A glutamine on one helix of the target is approached by all three binding loops of a nanobody (VHH). It belongs to the CARD domain of rat nucleolar protein 3, at a site that also offers a hydrophobic patch, charged side chains and a tryptophan-bearing tail. All structures and binding effects described here are computed predictions, not measurements.

Target sequence: MQERPSETIDRERKRLVETLQADSGLLLDALVARGVLTGPEYEALDALPDAERRVRRLLLLVQSKGEAACQELLRCAQQTVSMPDPAWDWQH

Starting nanobody: EVQLVESGGGLVQPGGSLRLSCAASGFSLEWYIISWVRQAPGKGLEWIGRIDILGTTNYNPSLKSLVTISRDNSKNTLYLQMNSLRAEDTATYYCARSLFAGPPIMDIWGQGTTVTVSS

Structure prediction before any mutation:
Amino acid sequence: MQERPSETIDRERKRLVETLQADSGLLLDALVARGVLTGPEYEALDALPDAERRVRRLLLLVQSKGEAACQELLRCAQQTVSMPDPAWDWQH
Amino acid sequence: EVQLVESGGGLVQPGGSLRLSCAASGFSLEWYIISWVRQAPGKGLEWIGRIDILGTTNYNPSLKSLVTISRDNSKNTLYLQMNSLRAEDTATYYCARSLFAGPPIMDIWGQGTTVTVSS
């Protein structure tokens, strides 16, 4: 049985929260651009006092929107976290 | 419970082709980056390539013309097609999972499948 994107978010919640804090602004921009977040939702998330709370609230909001939104979140998150040099990854 | 299992390795003649499989259980490949990596006898790890959530592939430039990565989400299986094989392609081939494209921590590795290109 294939796991739904919302279930992957549940499994990976800690790693998503930890990793996305540094890039949360870029992630919010991407999600607005993809039509996942509305302007008011963006403003409400951007107004939160810290990046950890912002990412936690974002994940819950996206999960409430359904599986298509969850898929877009995972896609955007994967693309907005830094872009490694593939050859570099294996030198250590 | 979470597992990657490679298969399809074996003995192949120089110039030949081979397709390796990487079957996942306990999670869906579709939502992760999955990489192929190889290790020749007595050598370090060499990254072959990866596939991301969109199905976009990225390859080690030195191997790009020889390999193709594909994924079948309905079978939760990743493939590595290798062509024009040479003795230097003899190695154990692994698949490995990561969540992000950034400095990746591969958290799940398969046991590997061995490819021997006969001389």

Numbering runs sequentially along each chain and follows no antibody scheme. The glutamine is target Gln78, contacted by binder Ile33 in CDR1, Ile53 in CDR2 and Leu99 in CDR3. Each variant is built on and compared with the template, meaning the best design so far.

## Variant 1: positions 30 and 53

The binder's mutations are glutamate 30 to threonine and isoleucine 53 to valine. Glu30, in CDR1, grazes target Gln2. Ile53 rests against target Leu74, Arg75 and Gln78, and its backbone hydrogen-bonds to Gln78.

With this pair, the predicted affinity for the target falls. No reliable complex emerges. The shorter valine may fit the helix less snugly, but neither mutation is tested alone.

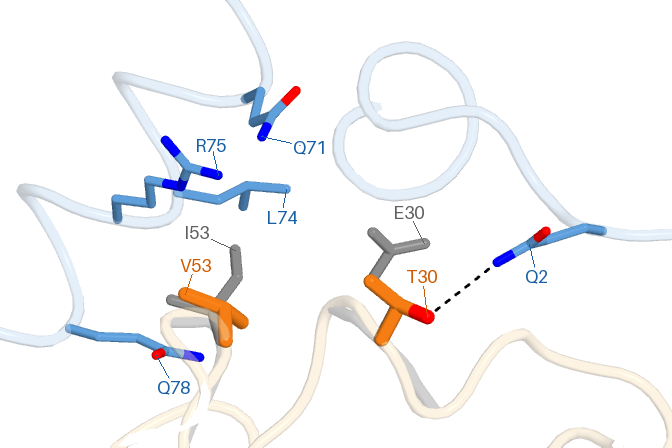
Glutamate 30 to threonine and isoleucine 53 to valine, with old side chains gray, new ones orange, and target Gln2, Gln71, Leu74, Arg75 and Gln78 blue. The close-ups each come from a single predicted structure, whose polar contacts are dashed; the text follows the consensus of the predictions, so the two can differ.

## Variant 2: positions 52 and 106

Binder Asp52, in CDR2, lightly touches target Gln78 and Gln79, while Met106, in CDR3, lies against target Trp90. Introduce aspartate 52 to asparagine with methionine 106 to leucine, and what you get is a decline in predicted binding. The binder's placement becomes uncertain, so contacts cannot show which conservative substitution is responsible.

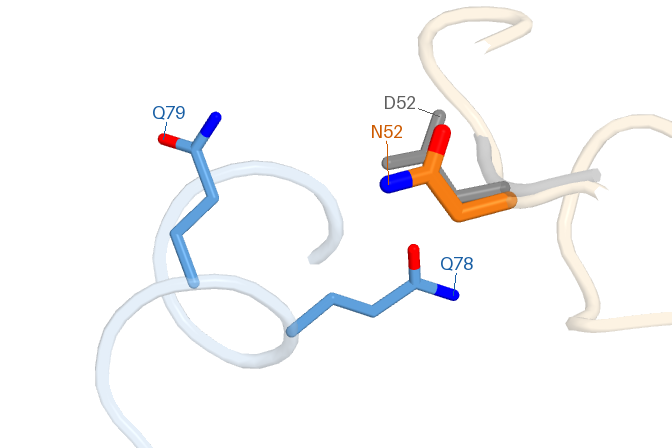
Aspartate 52 to asparagine, beside target Gln78 and Gln79.

## Variant 3: position 97

Arginine 97 to aspartate reverses a CDR3 charge that forms a salt bridge with target Glu12 but also sits near target Arg15. For the modelled complex, this is an affinity-reducing change. No dependable pose remains. Aspartate probably turns attraction to Glu12 into repulsion, outweighing any relief near Arg15.

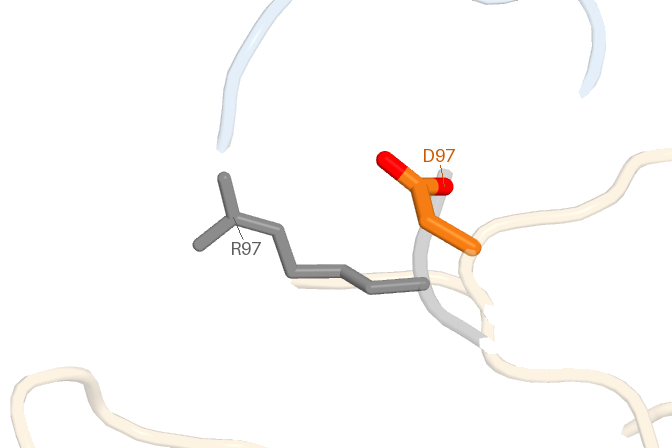
Arginine 97 to aspartate, with the old binder overlaid on the new pose.

## Variant 4: position 28

Binder Ser28, in CDR1, sits against target Glu3 and hydrogen-bonds to its backbone. Mutating serine 28 to tyrosine appears, in the prediction, to impair binding. The complex is poorly defined, plausibly because a bulky ring cannot put its hydroxyl where serine does.

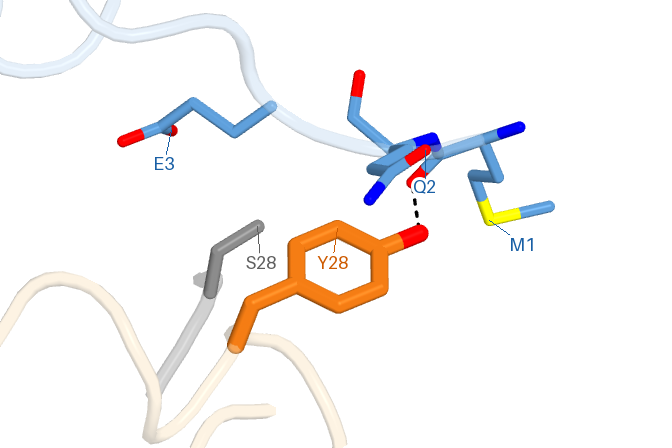
Serine 28 to tyrosine, near target Met1, Gln2 and Glu3.

## Variant 5: position 33

Isoleucine 33 to leucine moves the branch point of a binder side chain that leans on target Gln78. With leucine in place, the binder is predicted to underperform the template. It has no trustworthy pose, which suggests that shape matters here even when size is conserved. The starting design remains the template.

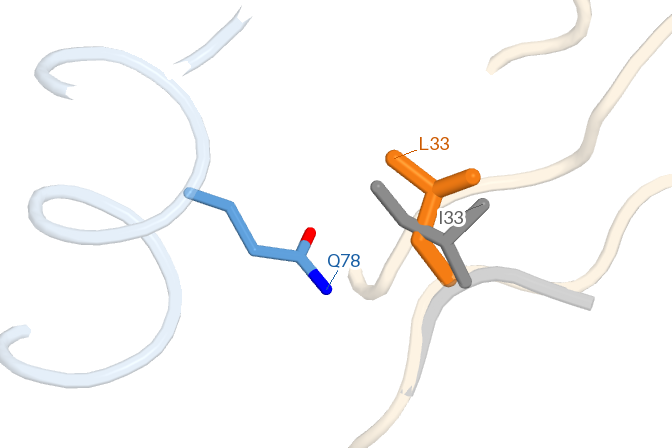
Isoleucine 33 to leucine, beside target Gln78.

## Variant 6: positions 34 and 105

This variant combines isoleucine 34 to methionine in CDR1 with isoleucine 105 to histidine in CDR3. Neither isoleucine has a consistent contact with the target.

With these mutations, predicted affinity rises sharply, and the variant becomes the template. Met34 still makes no steady contact and His105 only brushes target Thr19, although binder Pro103 now settles against target Trp90. These contacts hardly explain so large a gain. One or both mutations may act indirectly, by adjusting loop shape.

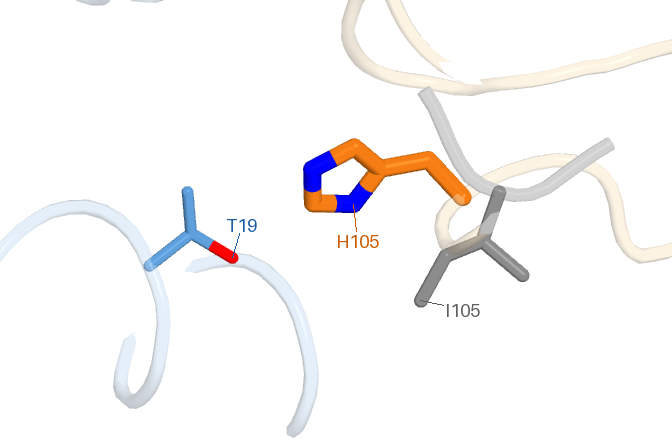
Isoleucine 105 to histidine, near target Thr19.

## Variant 7: positions 33 and 103

Binder Ile33 contacts target Gln78, and Pro103, in CDR3, contacts target Trp90. Introduce isoleucine 33 to leucine with proline 103 to leucine, and you get essentially no shift in computed binding, so the template stands.

Leu103 keeps the Trp90 contact, while Leu33 scarcely reaches Gln78. Binder Trp31 loses target Leu74, and binder Ser28 trades packing against target Glu3 for a hydrogen bond to Gln2. Since Leu33 alone is unfavorable in the starting design, either Leu103 offsets it or this template tolerates it better.

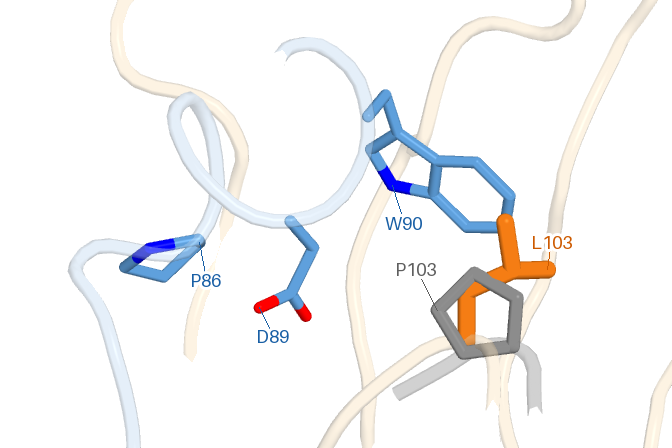
Proline 103 to leucine, with target Pro86, Asp89 and Trp90.

## Variant 8: position 101

Alanine 101 to leucine enlarges a CDR3 residue that rests on target Met83. For the binder in complex with the target, this is a predicted affinity-reducing change, and it is not kept.

Leu101 still meets Met83, but contacts with the tail rearrange. Binder Leu45 and Met106 leave target Trp90, binder Glu46 moves against it, and the Leu45 backbone hydrogen-bonds to target Gln91. The extra bulk may displace the tail without finding a new partner of its own.

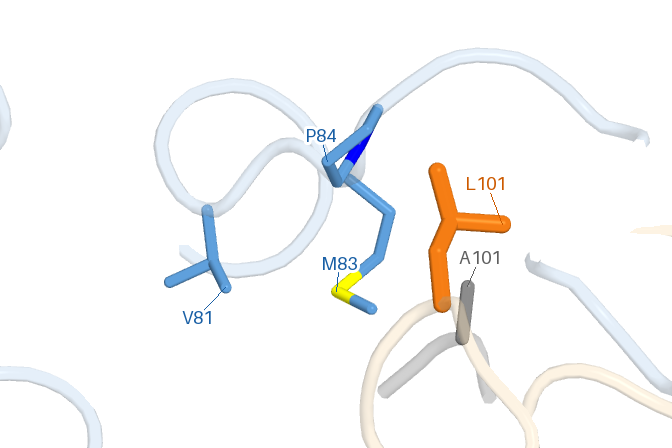
Alanine 101 to leucine, with target Val81, Met83 and Pro84.

## Variant 9: positions 100 and 103

In CDR3, Phe100 occupies the patch formed by target Thr19, Leu20, Ala77 and Val81, and Pro103 touches target Trp90. Combining phenylalanine 100 to glutamate with proline 103 to tyrosine appears to impair predicted binding severely, and the template is unchanged.

The binder can no longer be placed with confidence. The likeliest cause is the exchange of an aromatic ring for a carboxylate, which is costly to bury on a largely nonpolar surface, though this pair does not isolate it.

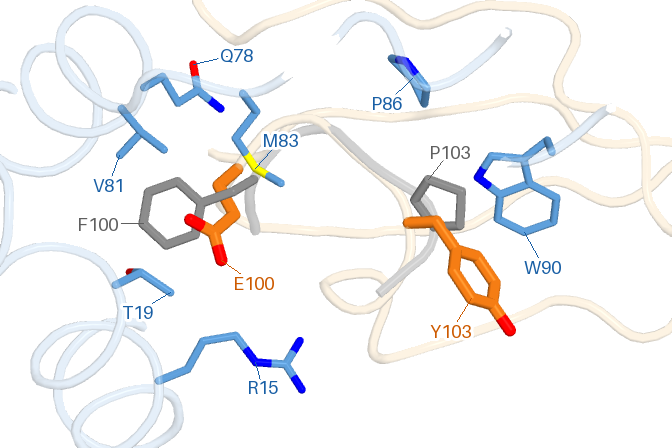
Phenylalanine 100 to glutamate and proline 103 to tyrosine, with target residues including Thr19, Val81 and Trp90.

## Variant 10: positions 30 and 103

Glutamate 30 to threonine is now paired with proline 103 to tyrosine. In the template, Glu30 has no persistent target contact, and Pro103 lies on target Trp90. With both mutations in place, the binder outperforms the template in the prediction and replaces it.

Thr30 nestles against target Gln2 and Tyr103 against Trp90, while binder Gly26 loses its backbone hydrogen bond to target Arg11. The added Gln2 contact, the aromatic pairing or both may help. The result also points toward Val53 and Glu100 as the liabilities in variants 1 and 9.

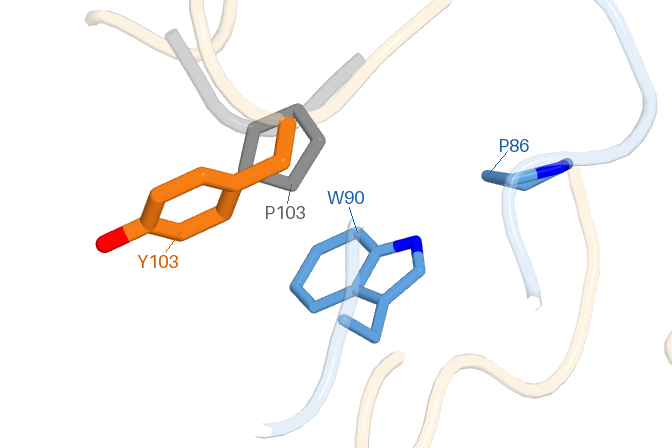
Proline 103 to tyrosine, beside target Pro86 and Trp90.

## Variant 11: position 104

Proline 104 to alanine removes a backbone constraint from a CDR3 residue with no stable target contact. With this mutation, modelled affinity stays about where it was, and proline is retained.

Alanine likewise stays clear of the target. Small exchanges occur elsewhere, such as binder Ala101 replacing binder Trp47 against target Pro86. The loop seems not to depend on this proline's rigidity.

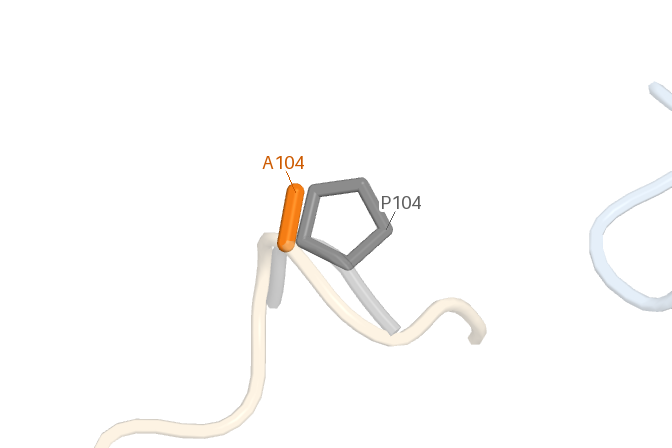
Proline 104 to alanine, with no target residue near enough to draw.

## Variant 12: position 56

Binder Thr56, in CDR2, does not steadily engage the target. Introduce threonine 56 to isoleucine and what you get is no appreciable shift in predicted binding. Isoleucine finds no partner either, so its added hydrophobic surface presumably goes unused. The template keeps threonine.

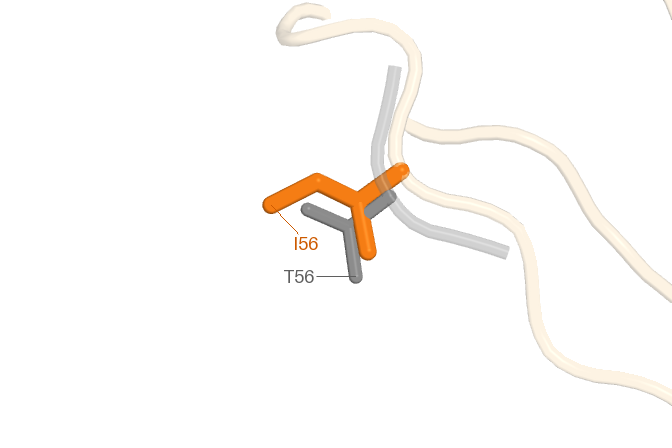
Threonine 56 to isoleucine, with no target residue in drawing range.

## Variant 13: positions 30 and 103

Threonine 30 to serine and tyrosine 103 to arginine alter the binder's contacts with target Gln2 and Trp90, respectively. For the computed complex, this is a roughly affinity-neutral change, and it is not carried forward.

Ser30 only skims Gln2, but Arg103 lies against Trp90 and hydrogen-bonds to the backbone of target Asp89. Binder Gly26 regains its bond to target Arg11, Ser28 bonds to target Gln2, and Arg50 meets target Pro86. Gains and losses may cancel, with arginine's long side chain and flat tip standing in for the ring.

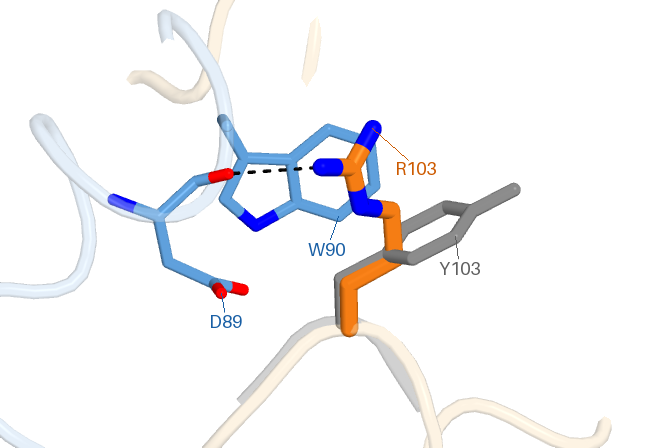
Tyrosine 103 to arginine, beside target Asp89 and Trp90.

## Variant 14: position 33

Binder Ile33 still rests against target Gln78. Mutating isoleucine 33 to tyrosine appears to impair modelled binding, so isoleucine stays.

Tyr33 reaches both Gln78 and target Met83, while binder Tyr103 gains contact with target Asp89 and binder Ser28 bonds to the backbone of target Met1. These additions do not explain the decline. The ring may crowd the space around Gln78.

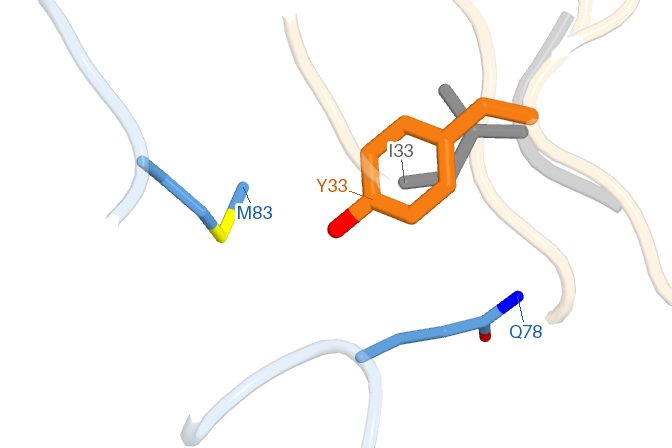
Isoleucine 33 to tyrosine, with target Gln78 and Met83.

## Variant 15: position 26

Glycine 26 to aspartate adds a negative charge at a CDR1 position in marginal contact with target Arg11. With aspartate in place, the binder is predicted to outperform the template slightly, and the mutation is kept.

Asp26 still only grazes Arg11, and binder Trp109 loses contact with target Trp90. Longer-range attraction to the arginine could account for the small gain, but no salt bridge is seen.

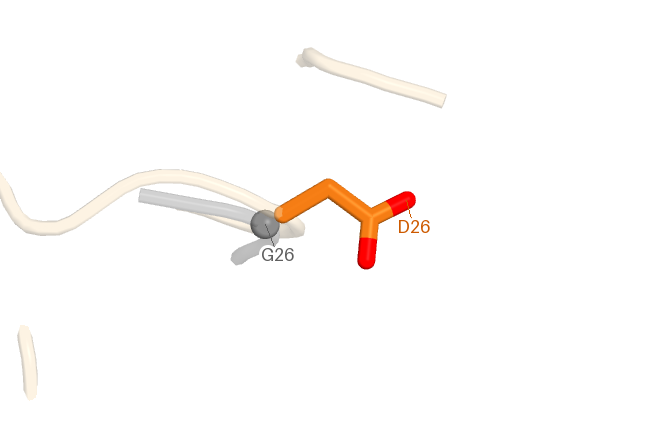
Glycine 26 to aspartate, with no target residue close enough to show.

## What the target asks of a binder

The best design overall is variant 15: EVQLVESGGGLVQPGGSLRLSCAASDFSLTWYIMSWVRQAPGKGLEWIGRIDILGTTNYNPSLKSLVTISRDNSKNTLYLQMNSLRAEDTATYYCARSLFAGYPHMDIWGQGTTVTVSS

It carries Asp26, Thr30, Met34, Tyr103 and His105, and is predicted to bind far better than the starting nanobody. Its interface is confidently modelled, with binder Tyr103 here resting on target Trp88 rather than Trp90.

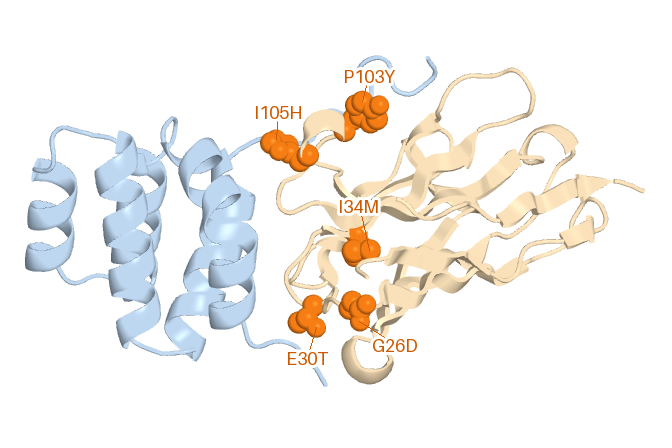
The whole final complex, with the target pale blue, the binder pale orange and side chains that differ from the start as orange spheres.

The predictions favor a hydrophobic core on the target's helices. Binder Phe100 covers target Thr19, Leu20, Ala77 and Val81, and binder Ile33 and Ile53 flank Gln78. Binder Trp31 and Leu99, never varied, lie against the helices and hydrogen-bond to Gln78 through their backbones. Beside this core, charges are complementary: binder Arg97 pairs with target Glu12, and binder Asp107 with target Arg15.

At the edges, the predictions favor small polar residues at binder positions 28 and 30, facing the target's N-terminus, and perhaps an acid at 26. Position 103 suits a side chain that can lie against the tail's tryptophans, such as tyrosine or arginine. Met34 and His105 are best kept together, since the pair brings the largest predicted gain despite little direct contact.

The changes to avoid are an acid at 97 and probably at 100, bulky replacements at 28, 33 and 101, and possibly a shorter side chain at 53.